# Substitutions in an antibody Fv designed against early nodulin-like protein 19

The target is early nodulin-like protein 19 from Arabidopsis thaliana: KKYLVGDKKFWNPNINYTLWAQGKHFYVGDWLYFVFYRDQHNILEVNKADYEKCISNRPIRNYTRGAGRDIVPLYETRRYYLLDGRGGCVQGMKLDVLVETPPPPPPFTPPPPAQ

The starting Fv, numbered sequentially along its heavy chain (HC) and its light chain (LC), is: VH: QVQLVQSGAEVKKPGASVKVSCKASGYTFTDLIFHWVRQAPGQGLEWMGRISFRFGRTKYAPRLQDRVTMTRDTSTSTVYMELSSLRSEDTAVYYCARDLFLKDLYWGQGTTVTVSS VL: DVVMTQSPLSLPVTLGQPASISCKSSQSLEDEFGVIFLNWFQQRPGQSPRRLIYWASERSSGVPDRFSGSGSGTDFTLKISRVEAEDVGVYYCMQNFNEPYTFGQGTRLEIK

Structure prediction before any mutation:
């Protein structure tokens, strides 16, 4: 599944991304999509400690390609800590997501015969 | 509620410069983008560039990048557009516009700039 | 630069009748997730432009529901279901997919 982070509010300051993530379940193979003005923000992965303190000078990964339309693919079953390293993190531009293994599909039940 | 009030009309000679101001009155978030768009008489709209109000970062249309400078003053909630080396083709109404979350756009009243010899 | 081409350039309409304006872009304005970076503006005589439609089909706040936008890829349409006297003006499409942002040449709507 593909998620537009922040929906129609996109990746911007003063948006509650914890609330945006509430009620969503993220599985391996899902994608997070970020839209922003290309020269205003970025999208960085950091460890938990740096996430909590909005420290961005040693990111695990920089997903920013420069067009302001960036994808974070969720390849691993773990928690991802993502933030804006250009001053937006302290204004709420941060997002943590727990990525899970998808639940197994339900057992197949054939449809009843047509009457 | 936001109002954008632009500076008054200007008459300039070719080769001069003009600086147009755009003051936001009422409540203004610092994380906004301001655009400048111009309209020559009887013609359509041309995007000139944008400035980040908080960061002061600019992006200019390539056609104008050698002649345009955009600045802002956060203490007065004002953005500025300066266009140098004026030509008769620069005669236009110049608009500022405030951009909120890539979807809401509020326009100033426009500033007429006339370039004539 | 993305070229935006409008048709018609002049649109005389009888009051109360529908109107339709076409806009074509020289490249797709749709990203890989279906977000469409196409806008429609209205400029009444003597006034600043105002945005009617963003993301191809979303009406801006305060815009009457007789205005609707549609389209995808490179082909877009603005429709007015029943034209009113206050709708006189010039209508522009605009793309904000790539900088520099570019406008169509405008469609002048008049009551005949």
């Amino acid at each position: 599944k593909k998620y537009l982070v922040g929906d129609k509010k996109f990746w911007n300051p003063n948006i509650n991304y914890t609330l945006w993530a509430q009620g969503k379940h993220f599985y391996v193979g899902d994608w997070l999509y970020f839209v922003f003005y290309r020269d205003q923000h970025n999208i960085l992965e950091v460890n938990k400690a740096d996430y909590e303190k909005c420290i961005s000078n040693r990111p695990i990964r920089n997903y920013t390609r420069g067009a302001g339309r960036d994808i974070v693919p969720l390849y691993e079953t773990r928690r991802y800590y993502l933030l804006d390293g250009r001053g937006g993190c302290v204004q709420g531009m941060k997002l943590d997501v727990l990525v899970e293994t998808p639940p197994p599909p339900p057992p197949f039940t054939p449809p009843p015969p047509a009457q | 509620q936001v109002q954008l009030v632009q500076s008054g009309a200007e008459v300039k000679k070719p080769g001069a410069s003009v600086k147009v101001s755009c003051k936001a009155s009422g409540y203004t978030f610092t994380d906004l983008i301001f655009h400048w768009v111009r309209q020559a008489p009887g013609q359509g709209l041309e995007w000139m560039g944008r400035i980040s109000f908080r960061f002061g970062r600019t992006k200019y249309a390539p056609r104008l990048q050698d002649r345009v400078t955009m600045t802002r003053d956060t203490s007065t909630s004002t953005v500025y557009m300066e266009l140098s080396s004026l030509r008769s083709e620069d005669t236009a109404v110049y608009y500022c516009a405030r951009d909120l979350f890539l979807k809401d756009l509020y326009w100033g009243q426009g500033t007429t700039v006339t370039v004539s010899s | 630069d993305v070229v935006m081409t409008q048709s018609p350039l002049s649109l005389p309409v009888t009051l109360g009748q529908p109107a339709s304006i076409s806009c074509k872009s020289s490249q797709s304005l749709e990203d890989e997730f279906g977000v469409i970076f196409l806008n429609w503006f209205q400029q009444r005589p003597g006034q600043s432009p105002r945005r009617l439609i963003y993301w191809a089909s979303e009406r801006s706040s305060g815009v009457p529901d007789r205005f609707s936008g549609s389209g995808s890829g490179t082909d877009f349409t603005l429709k007015i279901s029943r034209v009113e006297a206050e709708d006189v003006g010039v209508y522009y499409c605009m793309q904000n997919f790539n900088e520099p942002y570019t406008f169509g040449q405008g469609t002048r709507l008049e009551i005949k």

All structures and effects on binding described here are computational predictions, not measurements.

## Mutant 1: LC F to L at position 97

In CDR-L3, LC F97 rests against target R69 and hydrogen-bonds to it through the backbone. Substitution with L leaves predicted affinity essentially unchanged, and the starting design remains the running best. The leucine only grazes target R69, which suggests that the original contact contributes little.

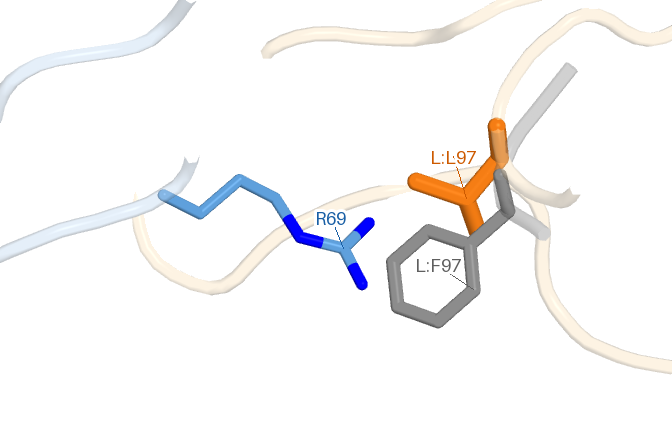
LC F to L at position 97 beside target R69, with the old side chain in gray, the new one in orange and the target in blue. Dashes in these pictures mark polar contacts in a single prediction; the text follows the consensus of the predictions, so the two can differ.

## Mutant 2: LC F to W at position 37 and N to Q at position 98

LC F37 in CDR-L1 lies against target V35 and R69, while LC N98 in CDR-L3 scarcely reaches the latter. The pair of substitutions is predicted to be harmless but is not retained. LC W37 adds target F10 to its contacts, and LC Q98 has no stable partner. Packing lost by nearby LC F33 may offset the gain.

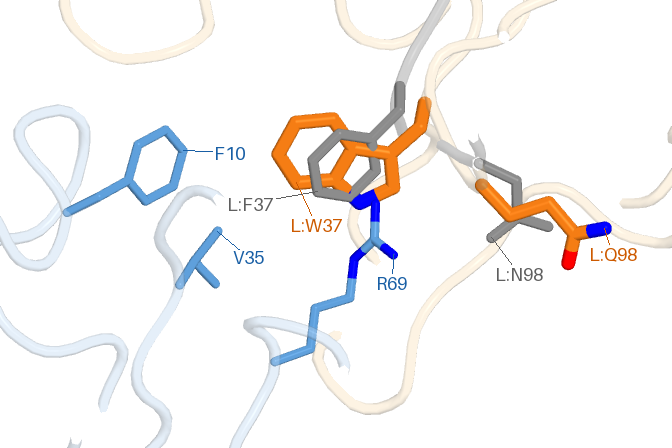
LC F to W at position 37 and N to Q at position 98, with target F10, V35 and R69.

## Mutant 3: HC F to N at position 101

HC F101 in CDR-H3 contacts target N12. With N in its place, the Fv is predicted to bind about as tightly, so the running best stands. HC N101 keeps the contact and adds a backbone hydrogen bond to target N12, a polar neighbor that apparently needs no aromatic partner.

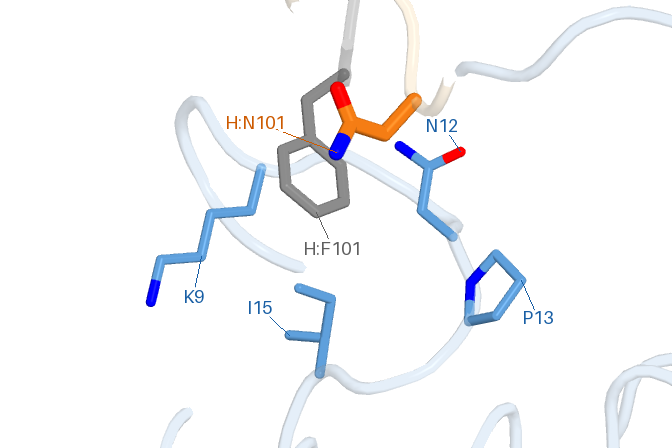
HC F to N at position 101, with target K9, N12, P13 and I15.

## Mutant 4: HC H to F at position 35 and R to K at position 57

HC H35 in CDR-H1 contacts and hydrogen-bonds to target Y37. HC R57 in CDR-H2 bonds to the backbone of target D39 but sits near the like charge of target R86. The mutant roughly matches the running best in silico and is set aside. HC F35 largely loses target Y37, while HC K57 forms a salt bridge with target D39, so the two effects may cancel.

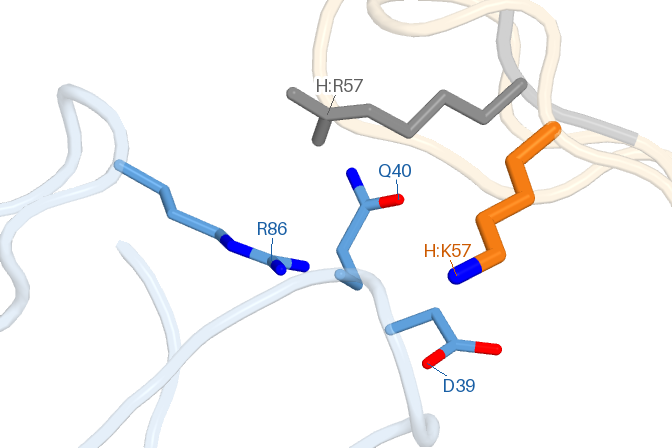
HC R to K at position 57, with target D39, Q40 and R86.

## Mutant 5: HC R to W at position 57 and LC W to Y at position 55

HC R57 bonds to the target D39 backbone, and LC W55 in CDR-L2 covers target K8 and F10. Predicted affinity decreases when both are replaced, and neither substitution is kept. The complex cannot be modelled reliably, so contacts do not explain the loss or assign it to either position.

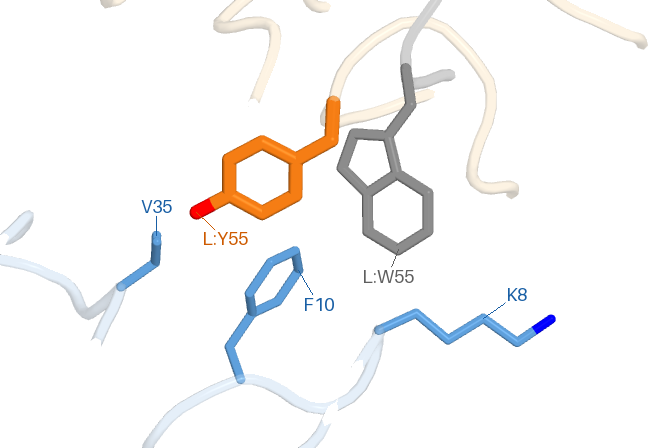
LC W to Y at position 55, with target K8, F10 and V35.

## Mutant 6: HC F to L at position 55

HC F55 in CDR-H2 leans on target Q40. The leucine variant is expected to be an equivalent binder and is not carried forward. HC L55 still meets target Q40, suggesting that a smaller hydrophobic side chain suffices.

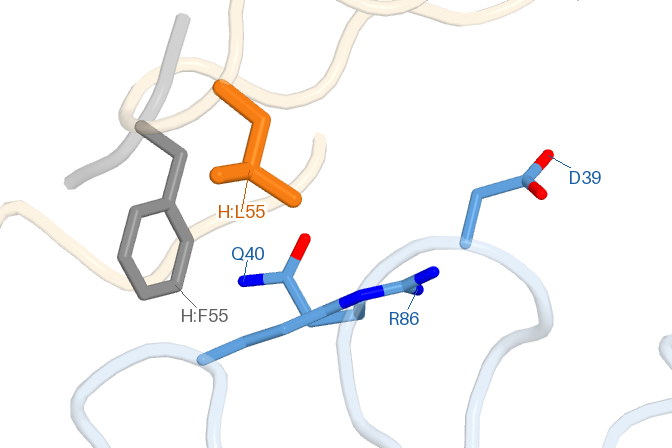
HC F to L at position 55, with target D39, Q40 and R86.

## Mutant 7: HC I to V at position 33

HC I33 in CDR-H1 touches target Y37 and Q40. Shortening it to V has little effect on predicted affinity, and the starting design is still the running best. Valine retains target Y37 but loses Q40, so the latter contact seems dispensable at this position.

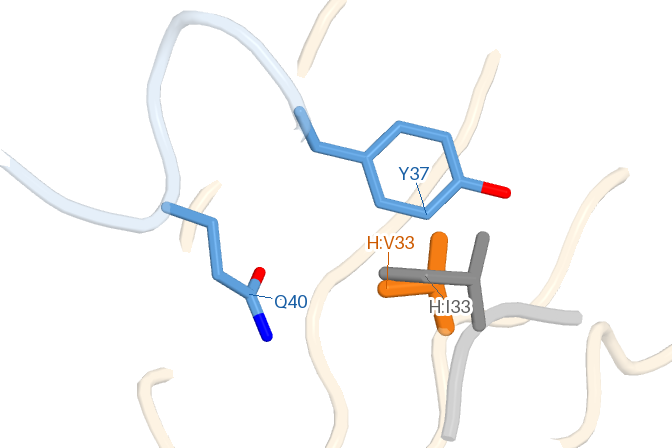
HC I to V at position 33, with target Y37 and Q40.

## Mutant 8: HC D to W at position 31

HC D31 in CDR-H1 contacts only target P13. With W here, the Fv is predicted to bind more tightly and becomes the running best. HC W31 spreads across target P13, Q40, H41, G87 and G88, with a backbone hydrogen bond to target Q40 and a further hydrogen bond to target Q91. Glycines leave the main chain accessible to a flat ring, so the indole probably buries surface that aspartate cannot reach.

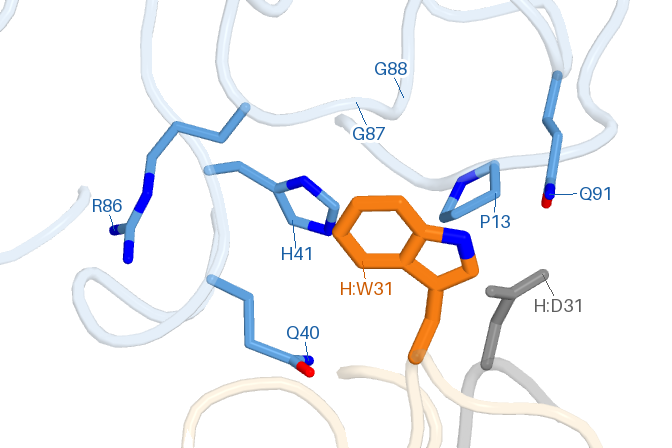
HC D to W at position 31, with target P13, Q40, H41, G87, G88 and Q91.

## Mutant 9: HC W to Q at position 31 and H to V at position 35

HC W31 covers the patch around target P13 and G87, and HC H35 hydrogen-bonds to target Y37. The double mutant probably underperforms in silico and is not adopted. HC Q31 hydrogen-bonds to target Q40, Q91 and the backbone of R86 and G87, but lacks the ring's packing. HC V35 hardly reaches target Y37, which also loses its contacts with HC D99. Losses at either site could outweigh the new polar bonds.

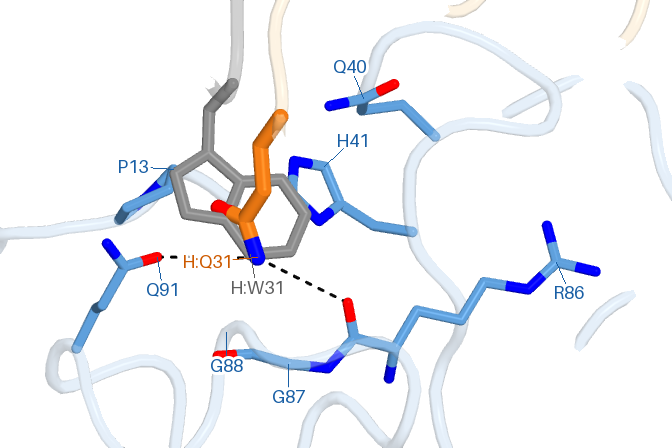
HC W to Q at position 31, with target P13, Q40, R86, G87 and Q91.

## Mutant 10: HC F to L at position 55 and F to Y at position 101

In the running best, HC F55 contacts target Q40 and R86, and HC F101 contacts target F10, N12 and F36. Together the substitutions are predicted to be neutral, and they are not retained. HC L55 keeps both partners, whereas HC Y101 keeps only target N12. Neither site appears to require phenylalanine.

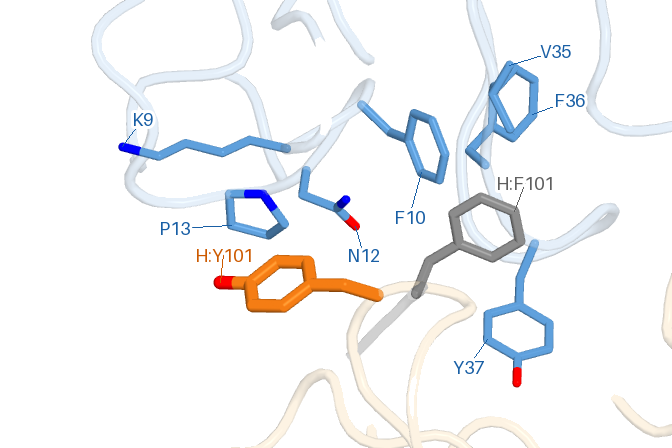
HC F to Y at position 101, with target residues including F10, N12 and F36.

## Mutant 11: HC R to I at position 57 and F to N at position 101

HC R57 now lies against target D39, still close to target R86, while HC F101 touches target F10, N12 and F36. Predicted affinity increases, and both substitutions join HC W31 in the running best. HC I57 maintains contact with target D39, and HC N101 meets only target N12.

Relief of charge repulsion from target R86 by a compact, neutral side chain is a plausible cause. The lysine of mutant 4 keeps the charge, and the tryptophan of mutant 5 is much bulkier. However, HC I57 is not tested alone, and HC N101, although neutral in the starting design, may contribute in this background.

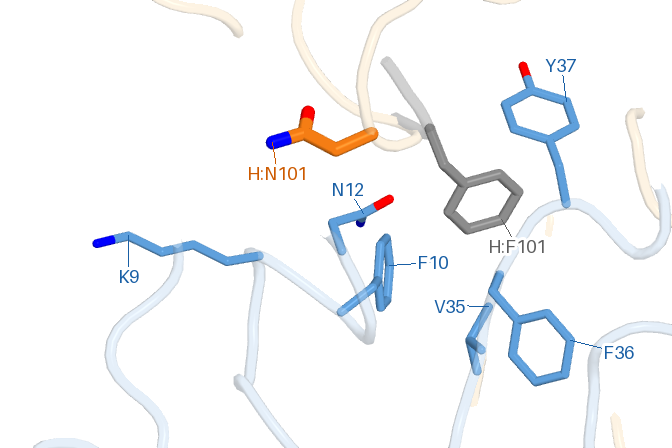
HC F to N at position 101, with target K9, F10, N12, V35, F36 and Y37.

## Mutant 12: HC W to D at position 31 and S to G at position 52

HC W31 spans target P13, Q40, H41, G87 and G88, and HC S52 in CDR-H2 hydrogen-bonds to target Q40. This mutant is expected to be a far weaker binder and is discarded. HC D31 retains only target P13 and the backbone bond to target Q40, while HC G52 has no hydroxyl to offer. Removing the indole is likely costly, in line with mutant 8, and the lost serine bond may add to the penalty.

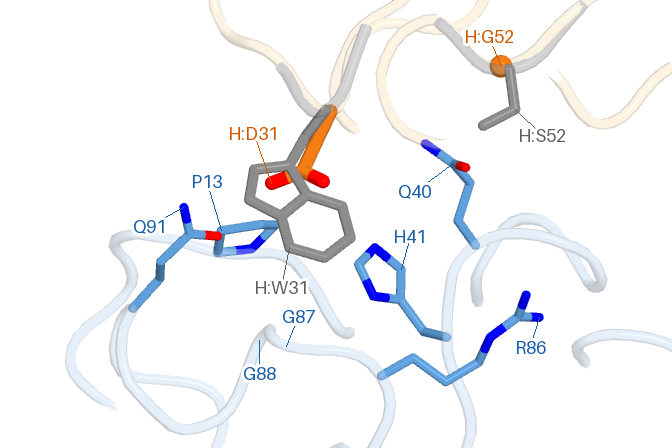
HC W to D at position 31 and S to G at position 52, with target P13, Q40, H41, G87, G88 and Q91.

## Mutant 13: LC E to W at position 32

LC E32 in CDR-L1 makes only glancing contact with target K2 and I71. The substitution is predicted to be helpful and enters the running best. LC W32 settles against target K2, W31, Y33 and I71 and forms a backbone hydrogen bond with target K2. Its neighbor LC F33 exchanges target I71 for Y3 and L4. This largely aromatic and aliphatic strand surface probably suits an indole better than a carboxylate.

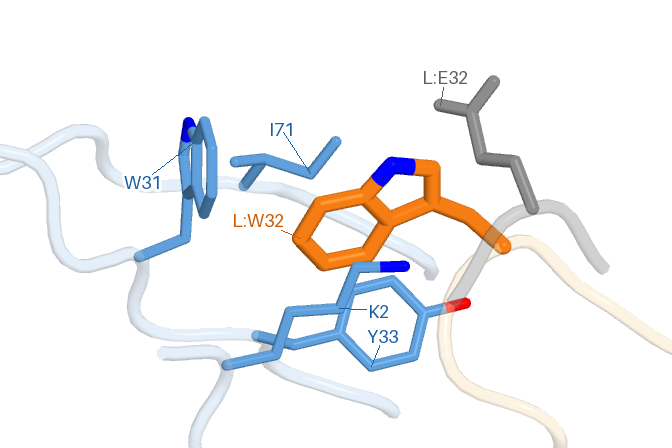
LC E to W at position 32, with target K2, W31, Y33 and I71.

## Mutant 14: HC I to Y at position 33

HC I33 sits against target Y37 and Q40. The tyrosine variant is predicted to bind more weakly, leaving the running best in place. HC Y33 keeps both contacts and hydrogen-bonds to the target R38 backbone, but HC H35 and HC R50 lose their hold on target Y37. Given that valine is tolerated, the larger ring probably crowds these neighbors.

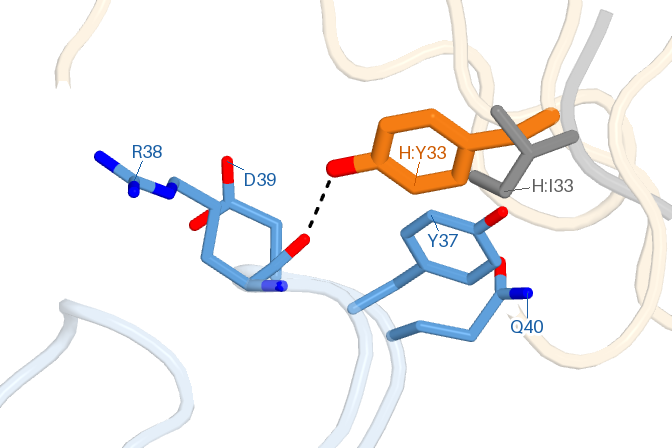
HC I to Y at position 33, with target Y37, R38, D39 and Q40.

## Final design and interface preferences

The overall best is mutant 13, which carries HC D to W at position 31, HC R to I at position 57, HC F to N at position 101 and LC E to W at position 32. It is predicted to bind far more tightly than the starting Fv, and its interface is modelled with confidence.

Its sequence is: VH: QVQLVQSGAEVKKPGASVKVSCKASGYTFTWLIFHWVRQAPGQGLEWMGRISFRFGITKYAPRLQDRVTMTRDTSTSTVYMELSSLRSEDTAVYYCARDLNLKDLYWGQGTTVTVSS VL: DVVMTQSPLSLPVTLGQPASISCKSSQSLEDWFGVIFLNWFQQRPGQSPRRLIYWASERSSGVPDRFSGSGSGTDFTLKISRVEAEDVGVYYCMQNFNEPYTFGQGTRLEIK

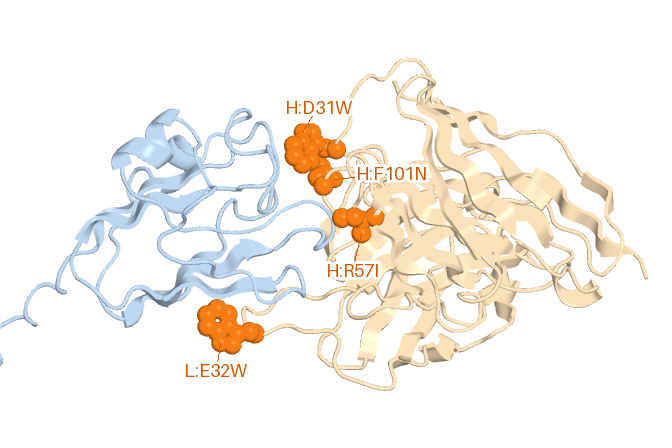
The whole final complex, with the target in pale blue, the Fv in pale orange and the side chains that differ from the start as orange spheres.

The predictions favor tryptophan at two sites where acidic residues make little contact: HC position 31, over target P13, H41, G87 and G88, and LC position 32, on the strands bearing target K2, W31, Y33 and I71. They also favor a compact, uncharged residue at HC position 57, near target R86, together with asparagine at HC position 101.

In the favored model, HC I33, HC H35, HC R50, HC D99 and HC L102 surround target Y37 with close packing and hydrogen bonds, and HC S52 bonds to target Q40. Aromatic residues at LC positions 33, 37 and 55 cover the strands and adjoining loops. Salt bridges link HC R50, LC E58 and LC E99 to target D39, K8 and R38, respectively.

Smaller hydrophobic residues are tolerated, without predicted gain, at HC positions 33 and 55 and LC position 97. The predictions disfavor a bulky ring at HC position 33, the joint loss of HC W31 and HC S52, the pairing of HC W57 with LC Y55, and probably that of HC Q31 with HC V35. Overall, they favor added aromatic coverage that leaves the contacts around target Y37 and Q40 intact.